# Mutating a nanobody against a bacterial DUF2314 protein

The starting design is a nanobody that rests its CDR3 loop on a largely hydrophobic patch of a bacterial DUF2314 domain-containing protein, with CDR1 alongside. All structures and outcomes here are computed predictions, not measurements.

Target: MDDNKEKKQTIFYIEQNKKMREANLKAQETFNFFWRELYWEARRIVPAHDFAMIKVAFTQQFAEKKEPTVEHMWVNNLNFDGAYITGELVNEPHQLTNVSKGDLVTKKINEIGDWMLSIQEKTYGGFTIHAMRSEMDALEREKHDNAWGLNFGDFDDILLVYQQKEHPENLIEHPMSKNMGDNLRSFIKENPNELTVQDENGLSLLHREAIAGNVTTIEILLELGADKNIKSKTNKTALDYAQELNWQLIEKILN

Starting binder: EVQLVESGGGLVQPGGSLRLSCAASGFTSDNYILSWVRQAPGKGLEWVATISGSDGSTDYVDSVKGRFTISRDNAKKSLYLQMNSLRAEDTAVYYCARIIGPINYIIYRGQGTLVTVSS

The predicted pose of the binder on its target:
């Protein structure tokens, strides 16, 4: 067998693994945009999302096998407290017996493999799907996309936020943060205790808005007297969460 | 806004036939995958049949193979389920649903139409 053919096949497999790892890292690095959108979806009266999911790896060591069995599966019904993502397993495992469809799942951002959502039939994220699509020819990609029944768009132009092309400023701040500013002011004036109330994780409204990256909302809350020094049950301020999630403008505002 | 509206349900005797229809609106392309799912009284949702928007390929749960036929008219944006040789166990609320193919996840479904098979 030709040594060059064997070396070329090995390089090809290494390149595919590298692309997939880069997709996983990109998904982790951009999770803050995904949560910001989910944060606002939970506050909409009329739902806008077609779906919203993360992809995670599940493992099980079987006694007869040397290596753990791994399945990558999707999780929906997501919540995020600034540290942990919670949701429900969408798939039935193919081989694993230690998890089932509908099971509650808790993961950190660095444990996800991907995230994806859809609004008005456009997809956002899906970095691992796009990594696979980039290795397909046009006919193979069409068959792949048709089998999903989704519109993935260009694998070289993965969208992070709604209306990114028309409104690139949405990368900086969600439009609802500005649009709901007056409603927020009225709500706090009618309910001033909401500036200090903490949820079951010790998160104040200021914490939750910092986790979600809502710049104008943070500015309004501070204007109305929110205490930026309130600490969560894990001893973190709103600034700590903004730093961990790389919300740079909020870091500057809260510093 | 995506809407799926089922119709054609009713009361039918065992061995009889019904044709269910689903009017689909609000989709921007024809590549969406549609399914019929059903819920018998006191039971969970059961997948019945799926049709691909791209090549028209179909798939059915074993209990209805040979008796039910799923079809689609993209020009009318309509989905159909022809149900023949109906049995008492086919009694259910039938829903039209848009799914994600590889994970069979329901993105949207309609309000449903009731099919009762009784003598």
């Amino acid at each position: 067998m030709d040594d060059n053919k064997e070396k070329k096949q090995t390089i090809f497999y290494i390149e595919q693994n590298k692309k997939m790892r880069e997709a996983n890292l990109k998904a982790q690095e951009t999770f803050n945009f995904f949560w910001r959108e989910l944060y606002w979806e939970a506050r909409r009266i009329v739902p806008a999302h077609d779906f919203a999911m993360i992809k995670v790896a599940f493992t099980q060591q079987f006694a007869e096998k040397k290596e753990p069995t791994v399945e990558h599966m999707w999780v929906n019904n997501l919540n995020f407290d600034g540290a942990y993502i919670t949701g429900e397993l969408v798939n039935e495992p193919h081989q694993l017996t230690n998890v089932s469809k509908g099971d509650l799942v808790t993961k950190k951002i660095n444990e996800i493999g991907d995230w994806m959502l859809s609004i008005q039939e456009k997809t956002y994220g899906g970095f691992t799907i796009h990594a696979m699509r980039s290795e397909m020819d046009a006919l193979e990609r069409e068959k792949h996309d048709n089998a999903w029944g989704l519109n993935f768009g260009d694998f070289d132009d993965i969208l992070l936020v709604y209306q990114q092309k028309e409104h690139p400023e949405n990368l900086i701040e969600h439009p609802m943060s500005k649009n709901m500013g007056d409603n927020l002011r009225s709500f706090i004036k009618e309910n001033p205790n909401e500036l200090t109330v903490q949820d079951e994780n010790g998160l104040s409204l200021l914490h939750r808005e910092a986790i979600a990256g809502n710049v104008t909302t943070i500015e309004i809350l501070l204007e109305l007297g929110a205490d930026k020094n309130i600490k969560s049950k894990t001893n973190k301020t709103a600034l700590d969460y903004a730093q961990e999630l790389n919300w740079q403008l909020i870091e500057k505002i809260l510093n | 806004e995506v809407q799926l509206v089922e119709s054609g349900g009713g009361l039918v005797q065992p061995g009889g036939s019904l044709r269910l229809s689903c009017a689909a609106s609000g989709f921007t392309s024809d590549n969406y995958i549609l399914s019929w799912v059903r819920q018998a009284p006191g039971k969970g949702l059961e997948w019945v049949a799926t049709i691909s928007g791209s090549d028209g390929s179909t798939d059915y749960v074993d209990s209805v193979k040979g008796r039910f036929t799923i079809s689609r008219d993209n020009a009318k944006k309509s989905l159909y389920l022809q149900m023949n040789s109906l049995r008492a166990e086919d009694t259910a609320v039938y829903y039209c649903a848009r799914i994600i193919g590889p994970i069979n996840y329901i993105i949207y479904r309609g309000q449903g139409t009731l099919v009762t098979v009784s003598s």

Numbering is sequential along each chain, not by an antibody scheme. Binder I100, P102, I103, Y105 and I107 cover the patch around target F51, M53, W74 and W148, while binder G101 hydrogen-bonds backbone to backbone with W148. Mutations are always in the binder, and each trial is compared with the reference, the best design so far.

## Trial 1: P102M and I103L

P102 touches target A147 and W148; I103 touches target M53, W74 and N91. With these mutations, would binding get stronger?

Prediction: Yes, it would, and both carry forward. M102 adds a backbone hydrogen bond with target A147, plausibly because methionine has the amide hydrogen that proline lacks. L103 reaches target W148, and its backbone bonds to target N91. Either mutation could be responsible.

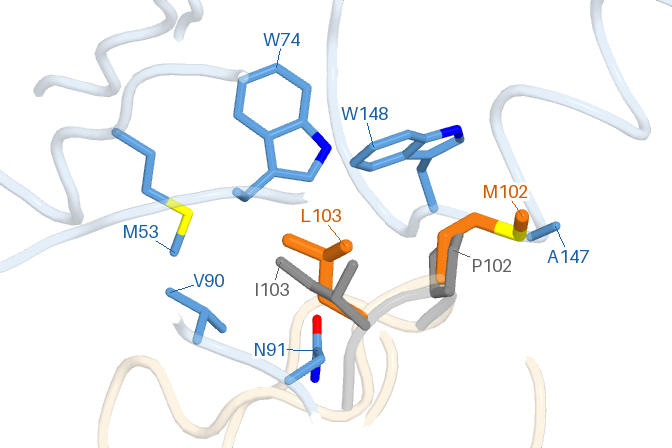
I103L and P102M beside target M53, W74, A147 and W148, with old side chains gray, new ones orange and target residues blue. These views use one predicted model apiece and draw its polar contacts as dashes; a bond that most other predictions lack is treated as absent in the text.

## Trial 2: T28Y and I33Y

T28 grazes target E121 and N151; I33 rests against target G149. Does this pair help, hurt or do neither?

Prediction: It hurts greatly, leaving no reliable binding pose. The tyrosine rings may be too bulky here.

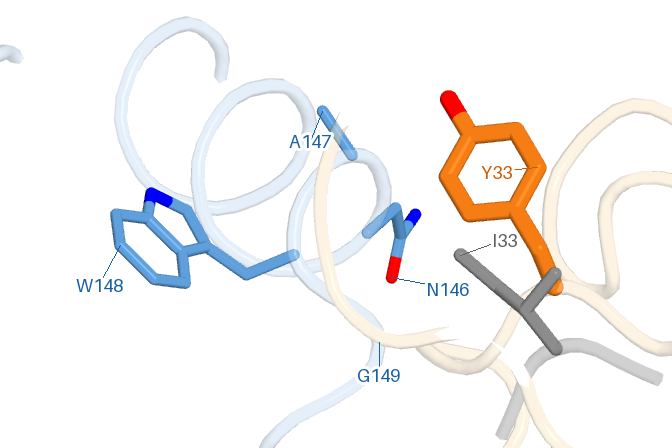
I33Y overlaid on the reference pose, near target W148 and G149.

## Trial 3: N31L and I100L

N31 touches target N146 and G149 and hydrogen-bonds to the L150 backbone. I100 sits against target F51, W148 and L150. Does the variant bind more tightly than the reference?

Prediction: No, modelled binding is weaker. L100 keeps the same partners, but L31 touches only target N151. Leucine's side chain cannot hydrogen-bond, which may explain the loss.

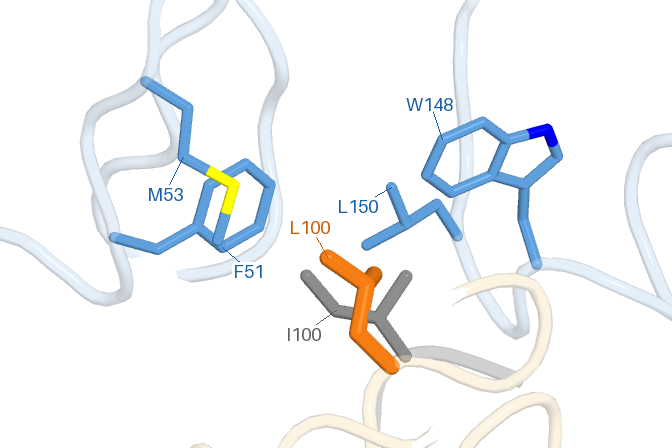
I100L beside target F51, W148 and L150.

## Trial 4: S54Y and I100Y

S54 hydrogen-bonds to target N146; I100 meets target F51, W148 and L150. What is the call: keep, cut or indifferent?

Prediction: Cut; expected binding worsens sharply. No dependable pose emerges, perhaps because a ring overfills the space that isoleucine occupies, though S54Y may contribute.

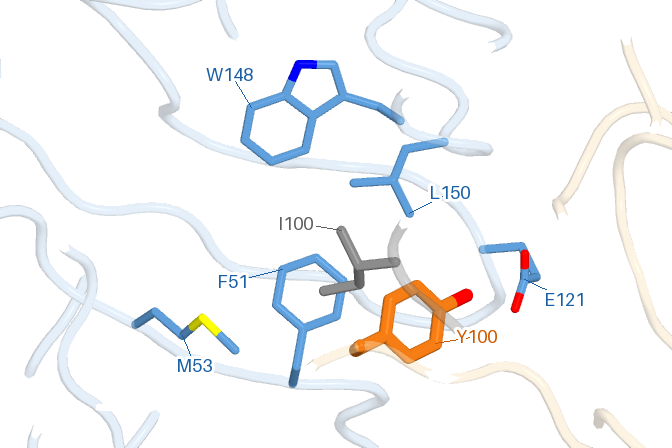
I100Y overlaid on the reference pose, near target F51, W148 and L150.

## Trial 5: N31R, I33V and S52T

N31 contacts target N146, G149 and L150, I33 touches target G149, and S52 has no steady partner. Would these mutations strengthen binding?

Prediction: Yes, they would, and all three join the reference. R31 forms a salt bridge with target E142, touches D145 and hydrogen-bonds to N146 and N151. V33 still meets target G149, and T52 brushes target N146. Arginine's reach toward this polar edge is a likely cause, though it is not tested alone.

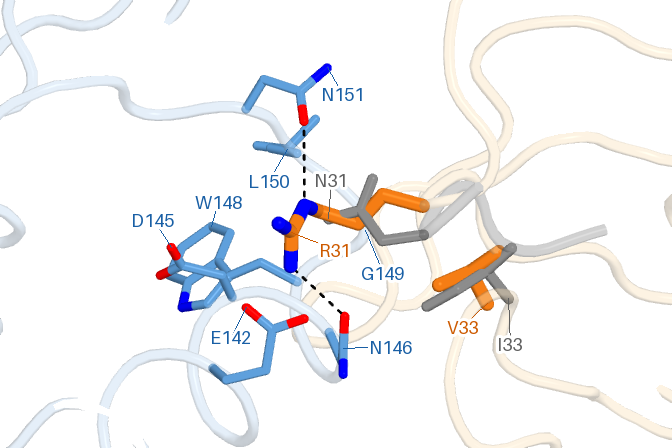
N31R and I33V beside target E142, N146, G149 and N151.

## Trial 6: S29F and I100V

S29 grazes target E121 and N151; I100 contacts target F51, W148 and L150. Is this pair helpful, harmful or neutral?

Prediction: Very harmful. F29 finds no steady partner, V100 no longer reaches target L150, and binder R31 loses its salt bridge. The shorter valine may leave a hydrophobic gap, or phenylalanine may disturb CDR1.

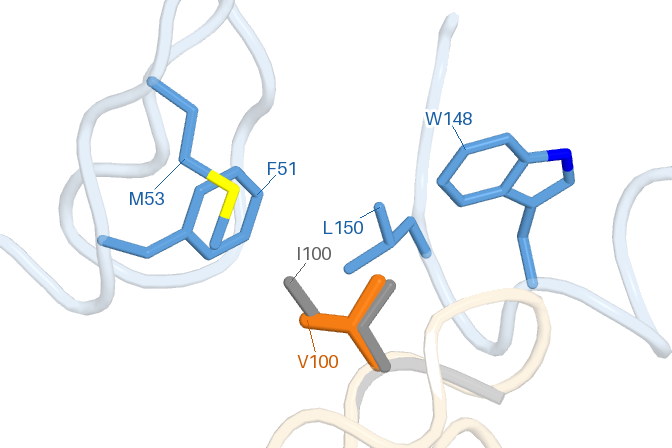
I100V beside target F51, W148 and L150.

## Trial 7: R31K and G101E

R31 bonds to target E142, N146 and N151; G101 pairs with the backbone of target W148. Is binding tighter than in the reference?

Prediction: No, it is computed to be far weaker, with no trustworthy pose. Lysine keeps the charge, so suspicion falls on glutamate crowding a close backbone approach.

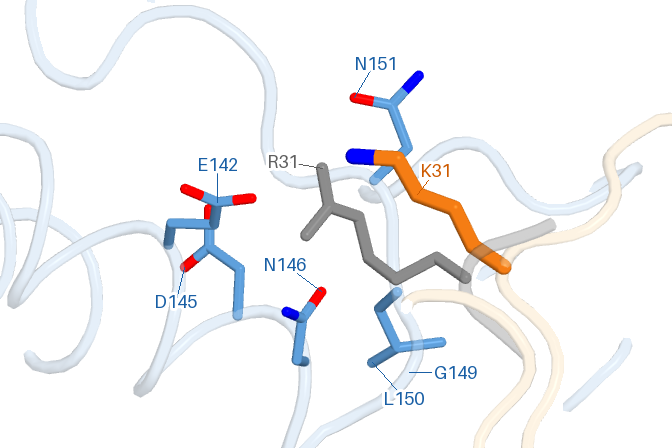
R31K beside target E142, N146 and N151.

## Trial 8: R98S and G101V

R98 forms a salt bridge with target E121 and bonds to the G149 backbone; G101 bonds to target W148. Keep, cut or indifferent?

Prediction: Cut; modelled binding is far worse, and the binder cannot be placed reliably. Serine gives up charge and reach, and valine probably needs more room than glycine leaves.

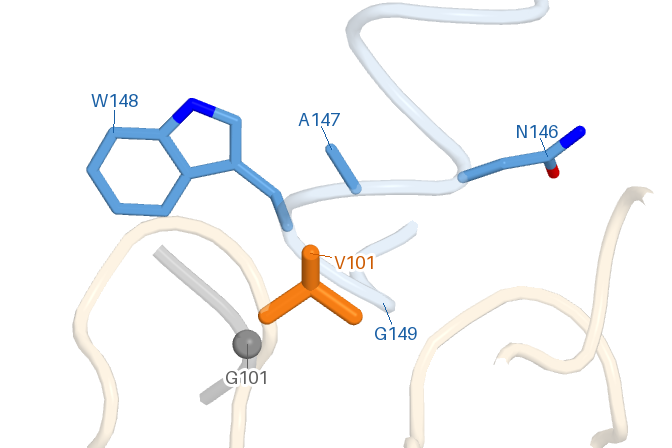
G101V overlaid on the reference pose, near target A147 and W148.

## Trial 9: S29F, V33I and M102P

S29 brushes target E121 and N151, V33 touches target G149, and M102 contacts target A147 and W148. Would binding get stronger?

Prediction: No, it would weaken greatly, and the pose is uncertain. Proline cannot donate a backbone hydrogen bond to target A147, but S29F may share the blame.

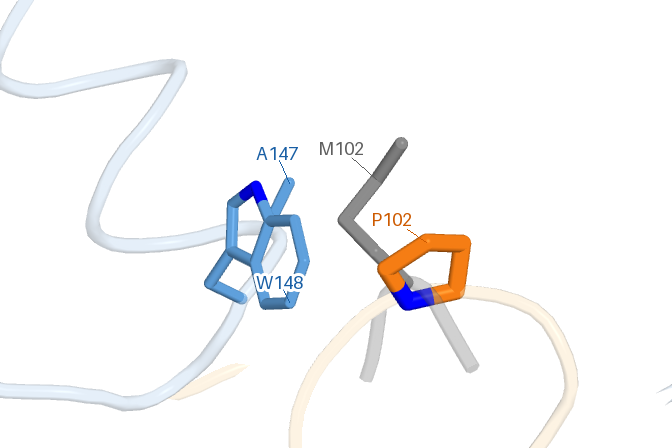
M102P overlaid on the reference pose, near target A147 and W148.

## Trial 10: L34M and M102P

L34 has no steady target contact; M102 touches target W148 and bonds to the A147 backbone. Does this pair help, hurt or do neither?

Prediction: It hurts badly, with no settled pose. Proline again looks costly, although L34M could disturb the nanobody's own core.

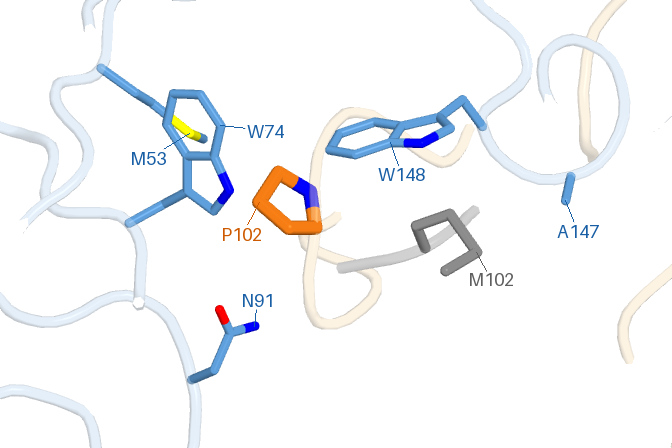
M102P overlaid on the reference pose, near target W74, A147 and W148.

## Trial 11: R31E and Y32F

R31 lies against target E142, D145 and their neighbours; Y32 grazes target G149. Does the variant bind more tightly?

Prediction: No, expected binding is much weaker, and no clear pose forms. Glutamate would plausibly be repelled by those acidic residues; the cost of removing the tyrosine hydroxyl is unknown.

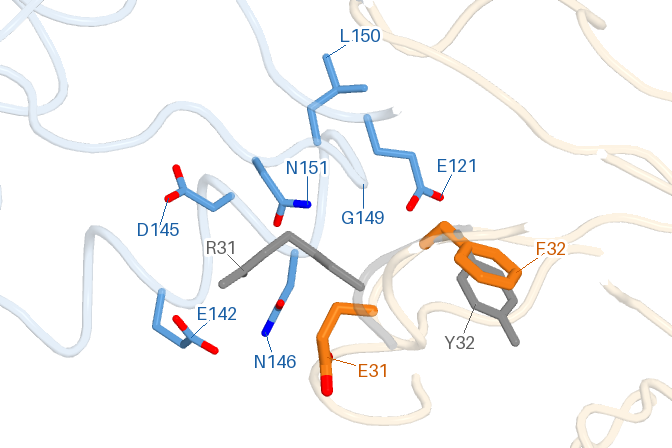
R31E and Y32F beside target E121, E142, D145 and G149.

## Trial 12: S29F, R31N and I107V

S29 skims target E121 and N151, R31 bonds to target E142, N146 and N151, and I107 touches target D50 and F51. Keep, cut or indifferent?

Prediction: Cut; computed binding falls steeply. F29 lacks a steady partner, N31 only grazes target G149, and V107 loses target F51. Binder R98 switches from target E121 to D50. A loosened CDR1 is one likely cause.

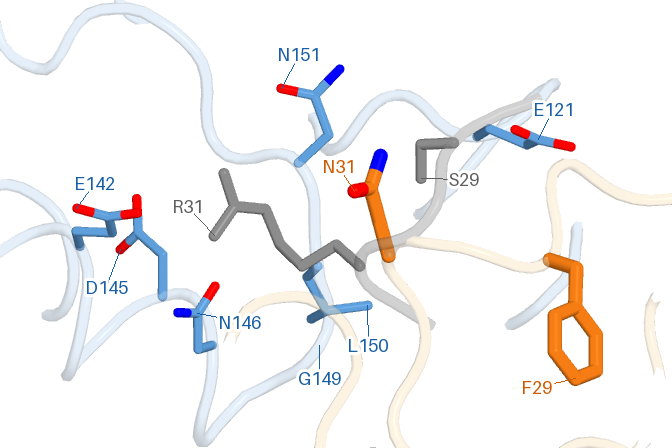
R31N and S29F beside target E121, E142, G149 and N151.

## Trial 13: T28L and I107V

T28 hydrogen-bonds to target E121; I107 touches target D50 and F51. With these mutations, would binding strengthen?

Prediction: Yes, it would, and this becomes the reference. L28 has no steady partner, and V107 keeps only target D50. Binder S29 now bonds to target E121, binder F27 meets target Q120, and binder R31 leans on target N151 while losing its salt bridge. CDR1 may settle more favorably, but the contacts do not clearly explain the gain.

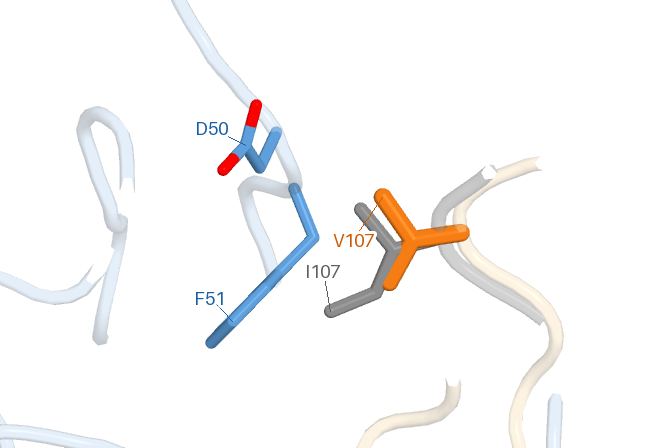
I107V beside target D50 and F51.

## Trial 14: R31N, I100A and L103Y

R31 contacts target G149, L150 and N151. I100 covers target F51, W148 and L150, and L103 covers target M53, W74 and W148. Helpful, harmful or neutral?

Prediction: Very harmful, with no credible pose. Asparagine and alanine may be too short, and tyrosine too large.

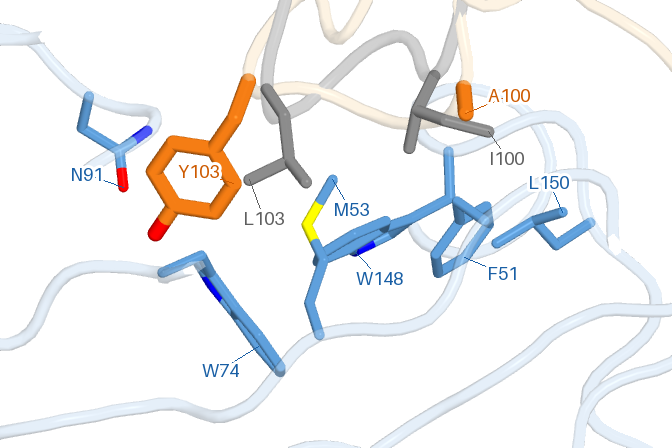
L103Y and I100A overlaid on the reference pose, near target F51, M53, W74 and W148.

## Trial 15: V33T, T52I and Y105T

V33 skims target N146 through G149, T52 brushes target N146, and Y105 rests on target M53. Is binding tighter than in the reference?

Prediction: No, modelled binding is far weaker. T33 sits much as before and I52 presses on target N146. T105 trades target M53 for V90, and binder I100 loses target L150. Thinner coverage of the hydrophobic patch may be responsible.

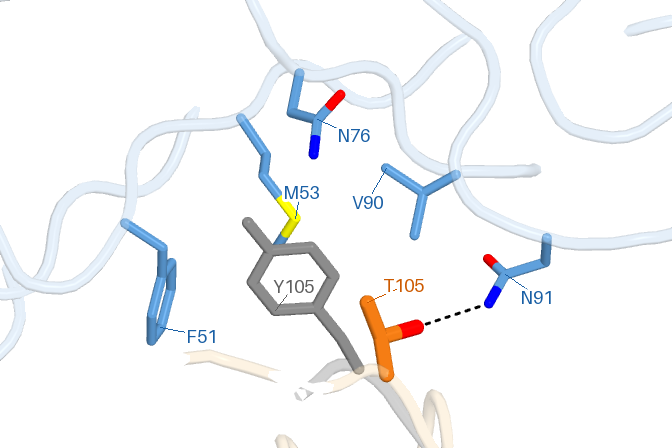
Y105T beside target M53, N76 and V90.

## Trial 16: S29N and Y105I

S29 hydrogen-bonds to target E121; Y105 rests on target M53. Keep, cut or indifferent?

Prediction: Cut; expected binding worsens. I105 keeps target M53 and adds V90, but N29 only grazes target E121, and binder F27 and Y32 lose target Q120. The cost may therefore lie in CDR1.

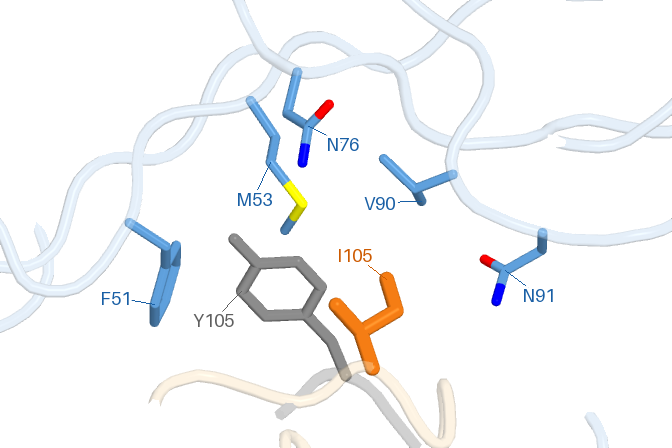
Y105I beside target M53, N76 and V90.

## Trial 17: V33L, D55Y and L103Y

V33 skims target N146 through G149, D55 brushes target N146, and L103 contacts target M53, W74 and W148. Would binding get stronger?

Prediction: No, it would weaken greatly, leaving the pose unresolved. All three mutations add bulk, so crowding is plausible.

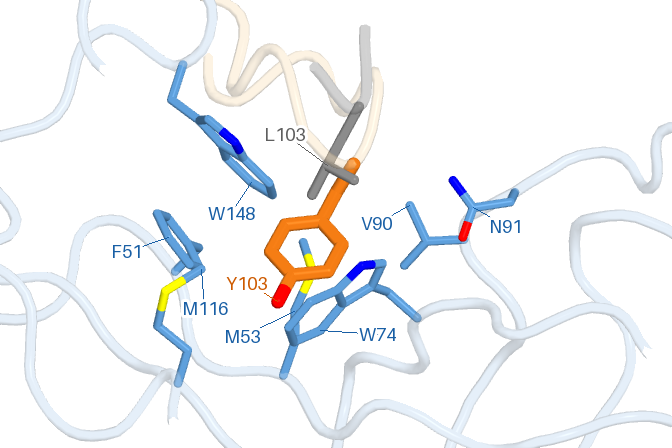
L103Y overlaid on the reference pose, near target M53, W74 and W148.

## The resulting design

The best design comes from trial 13 and is predicted to bind far better than the start. It carries T28L, N31R, I33V, S52T, P102M, I103L and I107V, and its interface is modelled with confidence.

Final binder: EVQLVESGGGLVQPGGSLRLSCAASGFLSDRYVLSWVRQAPGKGLEWVATITGSDGSTDYVDSVKGRFTISRDNAKKSLYLQMNSLRAEDTAVYYCARIIGMLNYIVYRGQGTLVTVSS

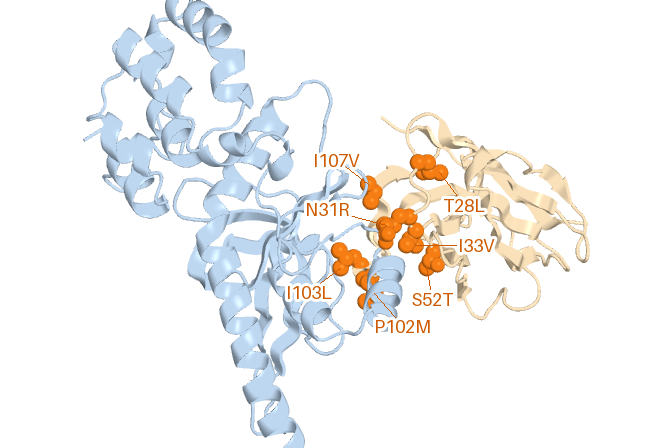
The whole final complex, with the target pale blue, the binder pale orange and side chains that differ from the start as orange spheres.

## What this target wants

The predictions favor a hydrophobic CDR3 of moderate bulk: isoleucine at 100 against target F51, W148 and L150, leucine at 103 against target M53, W74 and W148, and tyrosine at 105 over target M53. They also favor a close backbone approach to target A147 and W148, with glycine at binder position 101 and methionine rather than proline at 102.

At the polar rim, they favor arginine at binder position 31, reaching target G149 through N151, and a small hydrogen-bonding serine at 29 beside target E121. Binder R98 pairs with an acidic target residue, D50 in the final design.

Variants fare poorly when they add aromatic rings at binder positions 28, 29, 33, 100 or 103, shrink 100, put a side chain on 101 or place an acid at 31. Because every trial combines mutations, these preferences for single positions remain inferences.